# Mutating a minibinder against hydrogenase 3 maturation protease

How can a small helical protein cover a surface that is both oily and acidic? This site on hydrogenase 3 maturation protease, from Escherichia coli O157:H7, sets methionine, proline and aromatic side chains beside a spread of aspartates and glutamates. Nonpolar groups gain from leaving water, while charged groups pay for it.

Target sequence: TDVLLCVGNSMMGDDGAGPLLAEKCAAAPKGNWVVIDGGSAPENDIVAIRELRPTRLLIVDATDMGLNPGEIRIIDPDDIAEMFMMTTHNMPLNYLIDQLKEDIGEVIFLGIQPDIVGFYYPMTQPIKDAVETVYQRLEGWEGNGGFAQLAVEEE

Starting minibinder, 84 residues: SEFLKGLDPGNPRDIERFLDMFLAYVRRRAREEGIPESIVEQLWMKMAMMATALLLNGVRPEETYRYSKKKFMEVARKKWRRRQ

In silico complex, binder last:
């Protein structure tokens, strides 16, 4: 079973990328993905995901990667811990991913570079286009879906 | 350890003590593996914030310590390999 976990907040501009993908899949399913709209609290979906016993989990989230808006990259969970300023109020995403990896053989994190993240701001066109690109790639997905891996520079 | 069993994430002193233990461990491990101190310094703030977030979100202190140590060293090793 292939599971797609969409993460984000539809009220926060480009942070709505994941929810938009989930909406597209609900309206017109693509490939054989079981789609979960995890919203802004994907930790609440861990039990449901494990019960599906997926062989592959794809996680999609708007992620500041220092790239041009709309760019899409596969992100190593080790790099997630380094990339984000973690708030003390949110479950760290790298921990969530590592928990899921205990039971799932293939876990893929796909980041979409946002432009504008803000309360009630509309989603920008590059992010809508990026979401459409990801949506189309769900059909016949192999490996990393043809997306490049994020290169993390030495500091 | 007895401290981890009794750690109160609502008490800032307990969080500070946790982070002191964590930093001491990773500095020692990095030294033993030949990983430069500069890499530990680059990672410390982000990893300390991660560990604090885990504690504040109710992850057990013993699990937080185990996970944080493992993740820190995995990332540190990867950064060191990339430099070589």
């Amino acid at each position: 079973t292939d599971v797609l976990l969409c993460v984000g907040n539809s009220m926060m501009g480009d942070d709505g990328a994941g929810p938009l993908l989930a909406e597209k899949c609900a309206a017109a399913p693509k490939g054989n993905w079981v789609v979960i709209d995890g919203g802004s609290a994907p930790e609440n979906d861990i039990v449901a995901i494990r019960e599906l016993r997926p062989t592959r989990l794809l996680i999609v989230d708007a992620t500041d990667m220092g790239l041009n808006p709309g760019e899409i990259r596969i992100i190593d969970p080790d790099d997630i811990a380094e990339m984000f300023m973690m708030t003390t109020h949110n479950m760290p995403l790298n921990y969530l991913i590592d928990q899921l990896k205990e039971d799932i053989g293939e876990v893929i994190f796909l980041g979409i570079q946002p432009d504008i993240v803000g309360f009630y701001y509309p989603m920008t066109q590059p992010i809508k286009d990026a979401v459409e690109t990801v949506y189309q790639r769900l059909e016949g997905w192999e490996g990393n879906g043809g997306f490049a891996q994020l290169a993390v520079e030495e500091e | 350890s007895e401290f981890l069993k009794g750690l109160d994430p609502g008490n800032p002193r307990d969080i500070e003590r946790f982070l002191d233990m964590f930093l001491a461990y990773v500095r020692r491990r990095a030294r033993e593996e030949g990983i430069p101190e500069s890499i530990v310094e680059q990672l410390w703030m982000k990893m300390a914030m991660m560990a604090t977030a885990l504690l504040l979100n109710g992850v057990r202190p013993e699990e937080t310590y185990r996970y944080s140590k493992k993740k820190f060293m995995e990332v540190a090793r990867k950064k060191w390999r990339r430099r070589q």

All structures and binding effects here are model predictions, and experiments might show something different. Each trial mutates the best design so far, called the template, and is compared with it. Mutations are always in the binder, which meets the target mainly through helices 3 and 4.

## Trial 1: K71E/V75N

Following K71E/V75N, the target is predicted to be bound far worse than by the template. On binder helix 4, K71 forms salt bridges with target D78 and D98, while V75 grazes target D78 and E82. The mutant cannot be placed reliably, so its contacts are unknown. A glutamate between aspartates would plausibly turn attraction into repulsion, though V75N may share the blame. The template stays.

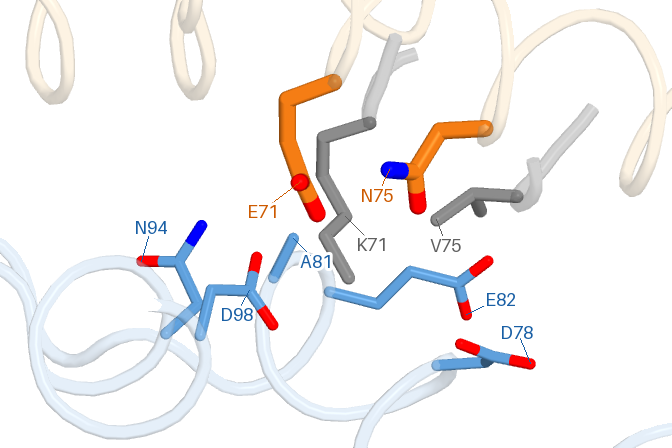
K71E/V75N, with old side chains in gray, new ones in orange, and target D78, A81, E82, N94 and D98 in blue. Each close-up shows one of several predicted models, with close polar atoms joined by dashes; the description keeps to bonds found in a majority of the models.

## Trial 2: K71N/V75Y

The expectation is that K71N/V75Y greatly weakens binding. Again no trustworthy bound arrangement emerges. Neutral asparagine cannot replace the salt bridges of binder K71, and tyrosine may crowd the space beside target D78 and E82. Losing the positive charge could explain both this trial and the last, but each also changes position 75. Neither mutation is kept.

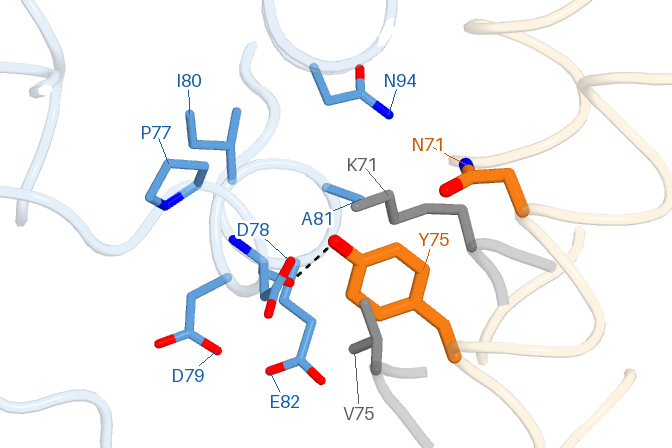
K71N/V75Y with nearby target residues, including D78, D79, A81 and E82.

## Trial 3: M49G

M49G: a slightly better predicted binder. On binder helix 3, M49 rests against target M85, whereas glycine only brushes target M86. Elsewhere, binder R82 gains contact with target V152. Glycine usually destabilizes a helix, so the gain is surprising; removing the side chain may let the partners settle together differently. M49G joins the template.

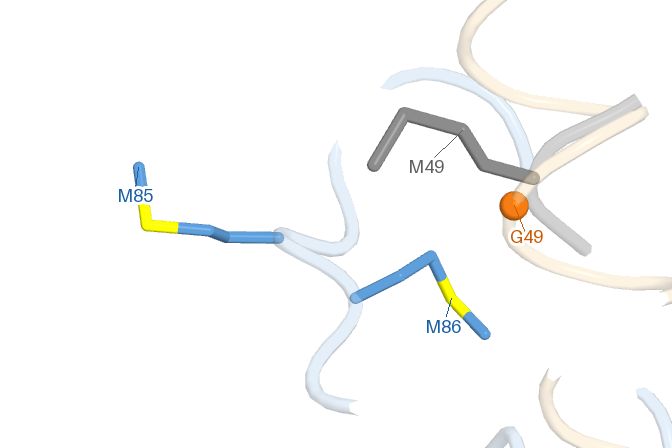
M49G beside target M85 and M86.

## Trial 4: K78R

With K78R in place, the modelled target is engaged about as well as by the template. Binder K78, on helix 4, already pairs with target D76 and D79. Arginine's broader charged group keeps those salt bridges and also reaches target D78, while binder V75 loses its contact there. Lysine seems to supply the needed charge already, and it stays.

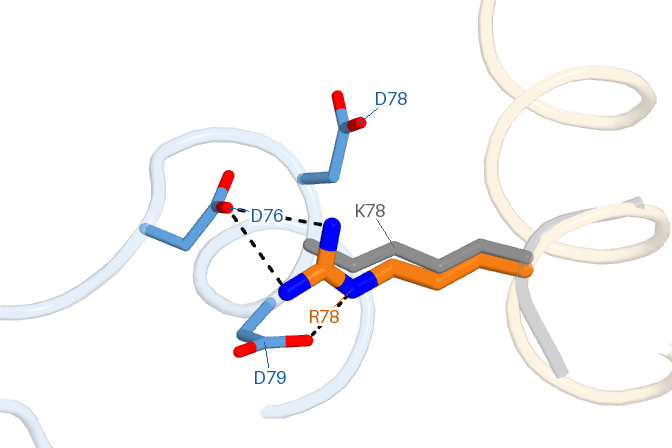
K78R with target D76, D78 and D79.

## Trial 5: Q42R

Following Q42R, the target is expected to be bound about as well as by the template. On binder helix 3, a hydrogen bond to the backbone of target E155 gives way to packing and a salt bridge with that residue. Meanwhile, binder L43 and K46 lose their hold on target E82. Gains and losses may cancel, and an ion pair at the target's chain end may be worth little. Q42 is retained.

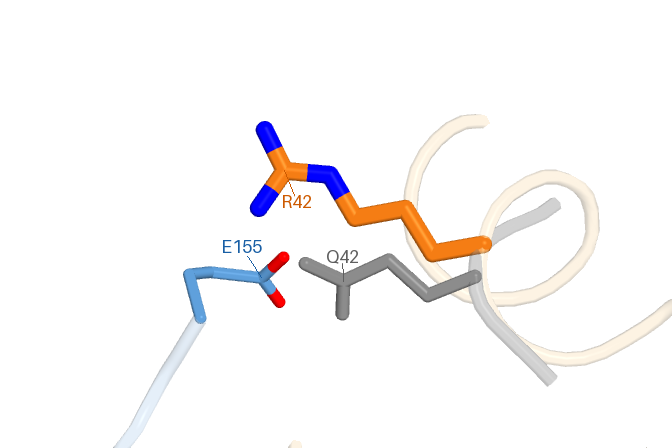
Q42R beside target E155.

## Trial 6: N57Q/Y67K

The prediction is that N57Q/Y67K sharply weakens binding. Binder N57, on helix 3, touches target M91. Binder Y67, on helix 4, lies against target Y95 and D98 and hydrogen bonds to target N94 and D98. The mutant has no dependable placement. Lysine suits the target's overall charge but lacks tyrosine's ring and hydroxyl, a likely cost that cannot be separated from that of N57Q. Both are dropped.

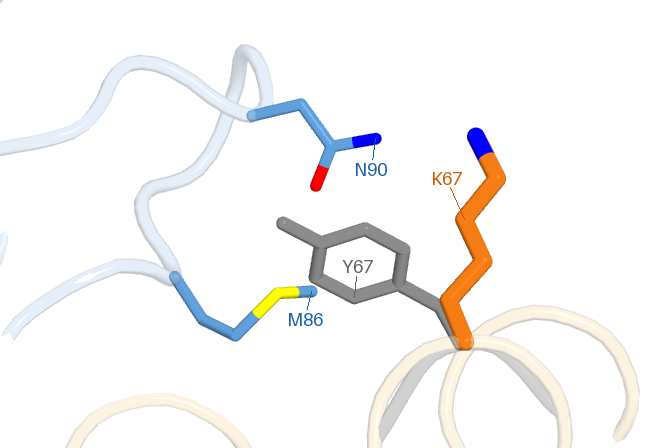
Y67K, with the old binder laid onto the new pose and target M86 and N90 drawn.

## Trial 7: N57H/E63Y

N57H/E63Y: a worse binder, by prediction. Histidine keeps the contact with target M91 and adds target N90. On helix 4, binder E63 hydrogen bonds to target Y95; tyrosine instead leans on that ring and hydrogen bonds to target Q99 and E102. However, binder V59, K71 and V75 lose packing against target M91, A81 and D78, respectively. The larger side chains may gain their contacts by disturbing the surrounding fit. The template is unchanged.

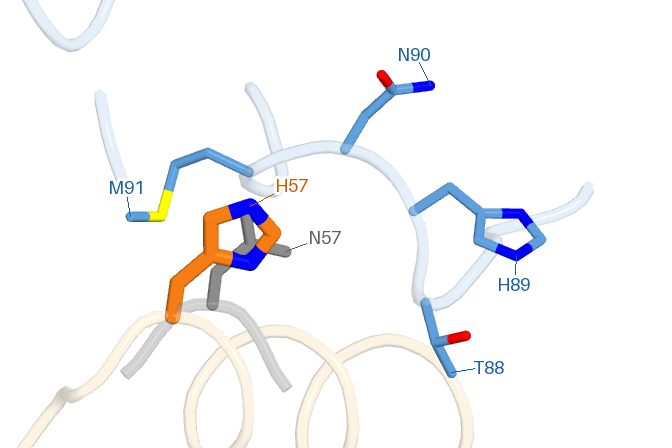
N57H with target T88, H89, N90 and M91.

## Trial 8: M50E/L54M

With M50E/L54M in place, the computed engagement is far worse than the template's. On helix 3, binder M50 and L54 both cover target P92, and L54 also meets target Y95. No reliable complex is found for the mutant. L54M stays nonpolar, so the likelier cause is the price of burying glutamate against a proline ring, although the pair does not isolate it. Neither goes forward.

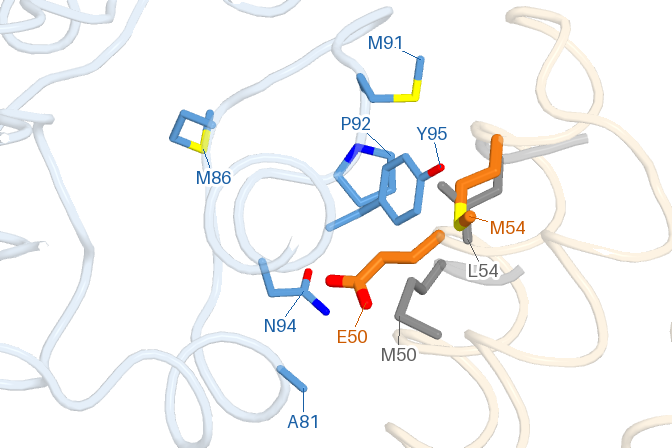
M50E/L54M with target residues including M86, M91, P92 and Y95.

## Trial 9: L56T/R83K

Following L56T/R83K, predicted binding is probably worse than the template's. On binder helix 3, L56 skims target T88, while threonine makes no lasting contact. On helix 4, binder position 83 shifts from target E154 to E155, and binder K78 loses its salt bridge to target D79. That loss, or threonine's poorer fit to a helix, could account for a decline. The template stands.

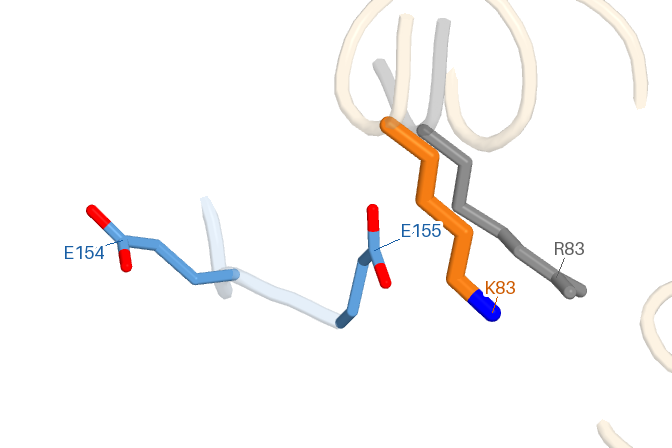
R83K near target E154 and E155.

## Trial 10: M47L/E74S

The calculation suggests that M47L/E74S strengthens binding. On helix 4, binder E74 holds a negative charge close to target D78; serine removes it and hydrogen bonds to that aspartate. Binder position 47, on helix 3, lightly touches target A81 before and after. Binder M50 and A53 also gain packing against target F84, as does binder K71 against target D78. Relief of repulsion is the simplest reading, though leucine may contribute. Both mutations enter the template alongside M49G.

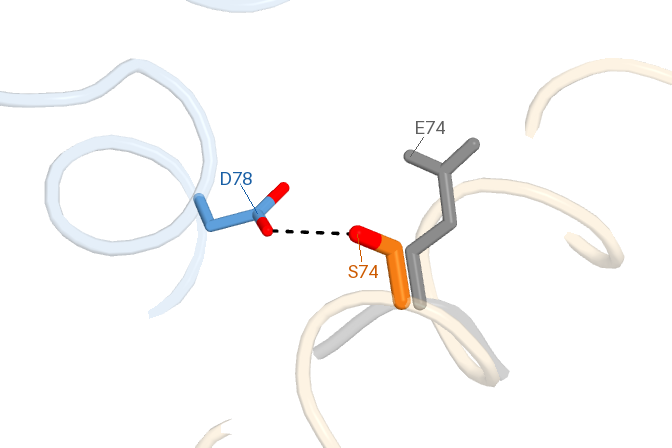
E74S beside target D78.

## Trial 11: M45E/S74K

M45E/S74K: essentially no change in predicted binding. Binder position 45, on helix 3, has no persistent target contact in either form. Lysine replaces serine's hydrogen bond with a salt bridge to target D78, but binder K71 loses packing there, and binder M50 parts from target F84. Unless M45E masks a gain, removing the acid at position 74 seems to matter more than reversing its charge. The template keeps M45 and S74.

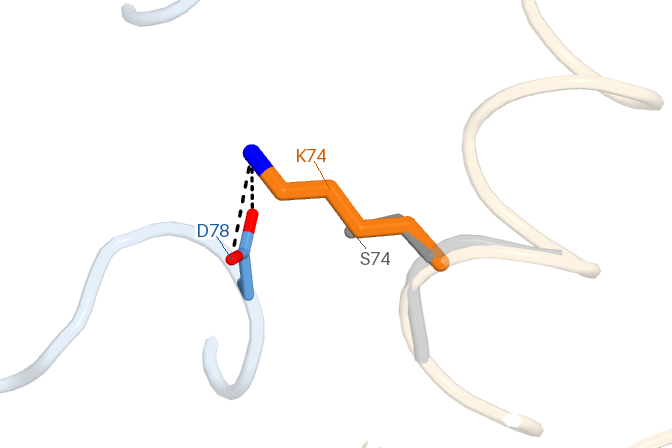
S74K beside target D78.

## Trial 12: E2S/R60P

With E2S/R60P in place, the target is predicted to be engaged slightly better than by the template. Binder position 2 lies in helix 1 and position 60 in the loop between helices 3 and 4. Neither holds a target contact before or after, so contacts do not explain the gain. Proline might stiffen the loop beside binder V59, which does meet the target. Both mutations are carried forward.

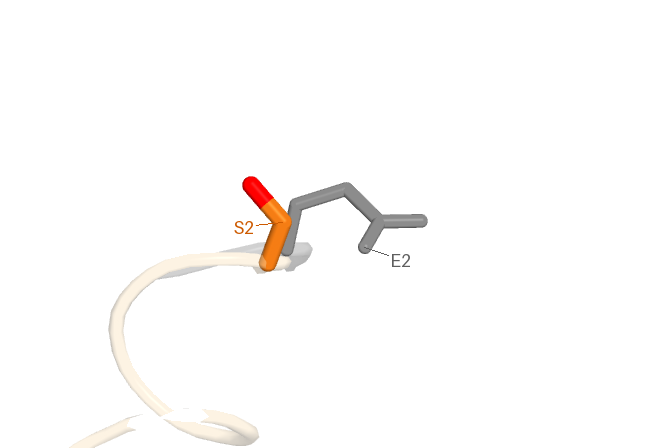
E2S, with no target residue close enough to be drawn.

## Trial 13: D20E

Following D20E, the target is expected to be bound worse than by the template. This position on binder helix 2 keeps its charge and stays clear of the target. Elsewhere, binder T52 gains contact with target M86, and binder R82 hydrogen bonds to the backbone of target V152. These additions do not explain the decline, which may arise within the binder's own fold. D20 stays.

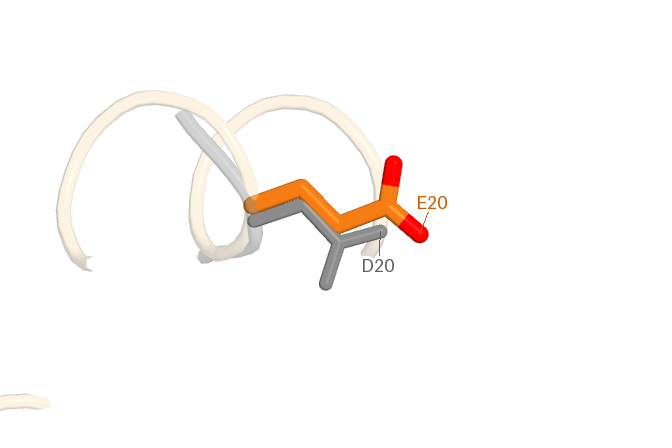
D20E, with no target residue near enough to show.

## Trial 14: M50K/Y67M

The forecast is that M50K/Y67M severely weakens binding. In the template, binder M50 nestles against target F84 and P92, and binder Y67 hydrogen bonds to target N94, D98 and the backbone of Y95. The mutant's position on the target is uncertain. Lysine brings charge to a nonpolar patch, and methionine cannot reproduce tyrosine's hydrogen bonds. Either could be costly, in keeping with trials 6 and 8, and both are discarded.

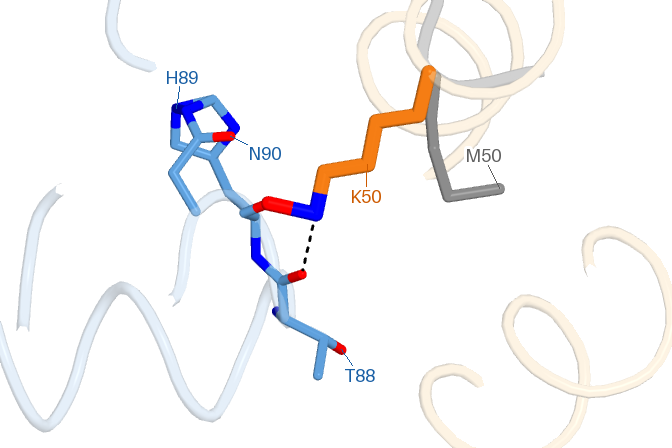
M50K, with the old binder laid onto the new pose and target T88, H89 and N90 drawn.

## Trial 15: A24P/I39V

A24P/I39V: no appreciable change in computed binding. These binder positions, in helices 2 and 3, make no sustained target contact with either set of side chains. Binder N57 loses its hydrogen bond to the backbone of target N90, while contacts appear with target T88, V152 and E155, perhaps in compensation. Proline often disrupts helices, so its apparent tolerance deserves caution. The template is kept.

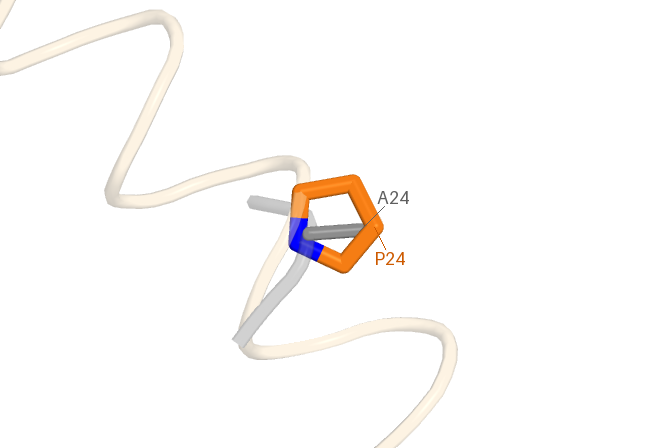
A24P, with no target residue within drawing range.

## Trial 16: R17H/M45T

With R17H/M45T in place, modelled engagement is worse than the template's. Binder positions 17, on helix 2, and 45, on helix 3, lack stable target contacts before and after. Yet binder N57 loses its hydrogen bond to target N90, and binder K79 and R82 let go of target E154, with K79 turning to target E153. The effect appears indirect, perhaps through reduced positive charge or altered helix packing. Neither mutation is adopted.

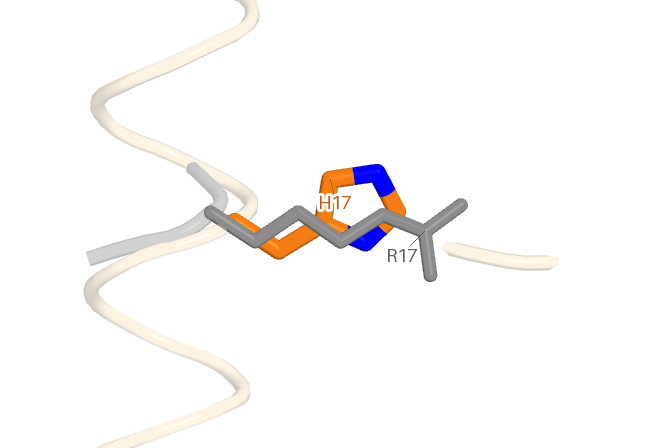
R17H, with no target residue close enough to appear.

## The final design

The best design is the template from trial 12, carrying E2S/M47L/M49G/R60P/E74S. It is predicted to bind far better than the starting design, with moderate confidence in the modelled interface.

Final sequence: SSFLKGLDPGNPRDIERFLDMFLAYVRRRAREEGIPESIVEQLWMKLAGMATALLLNGVPPEETYRYSKKKFMSVARKKWRRRQ

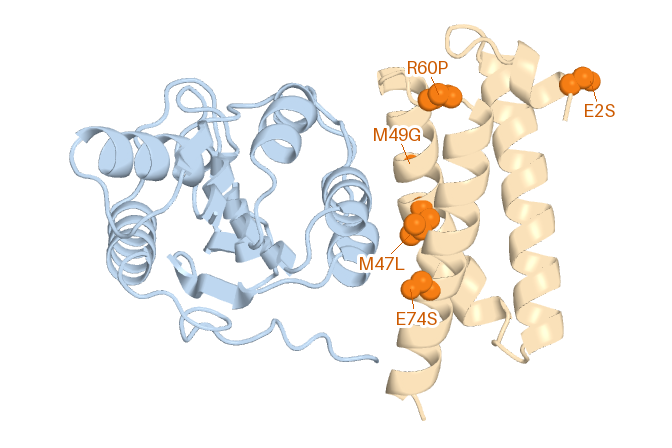
The whole final complex, with the target in pale blue, the binder in pale orange, and side chains that differ from the start as orange spheres.

## What this target wants from a binder

The predictions favor a nonpolar face over the target's F84, M86, M91, P92 and Y95, supplied by binder M50, A53, L54 and V59. Around it, binder N57 and E63 provide hydrogen bonds, and Y67 combines an aromatic ring with hydrogen bonding to target N94 and D98. Every variant that charges position 50 or replaces Y67 fares far worse, though always with a second mutation present.

Along helix 4, the predictions favor positive side chains at binder positions 71, 78, 79 and 82, facing target D76, D78, D79, E82, D98 and E154. Lysine and arginine serve about equally at 78. K71 and the compact V75 are best kept together, and position 74 appears to suit serine or lysine better than glutamate. On helix 3, glycine is slightly preferred to methionine at 49.

The predictions argue against placing acids opposite target D78, putting charge on the nonpolar patch, or enlarging binder positions 57 and 63 together. An added salt bridge does not by itself improve predicted binding, and even a conservative mutation away from the interface can weaken it.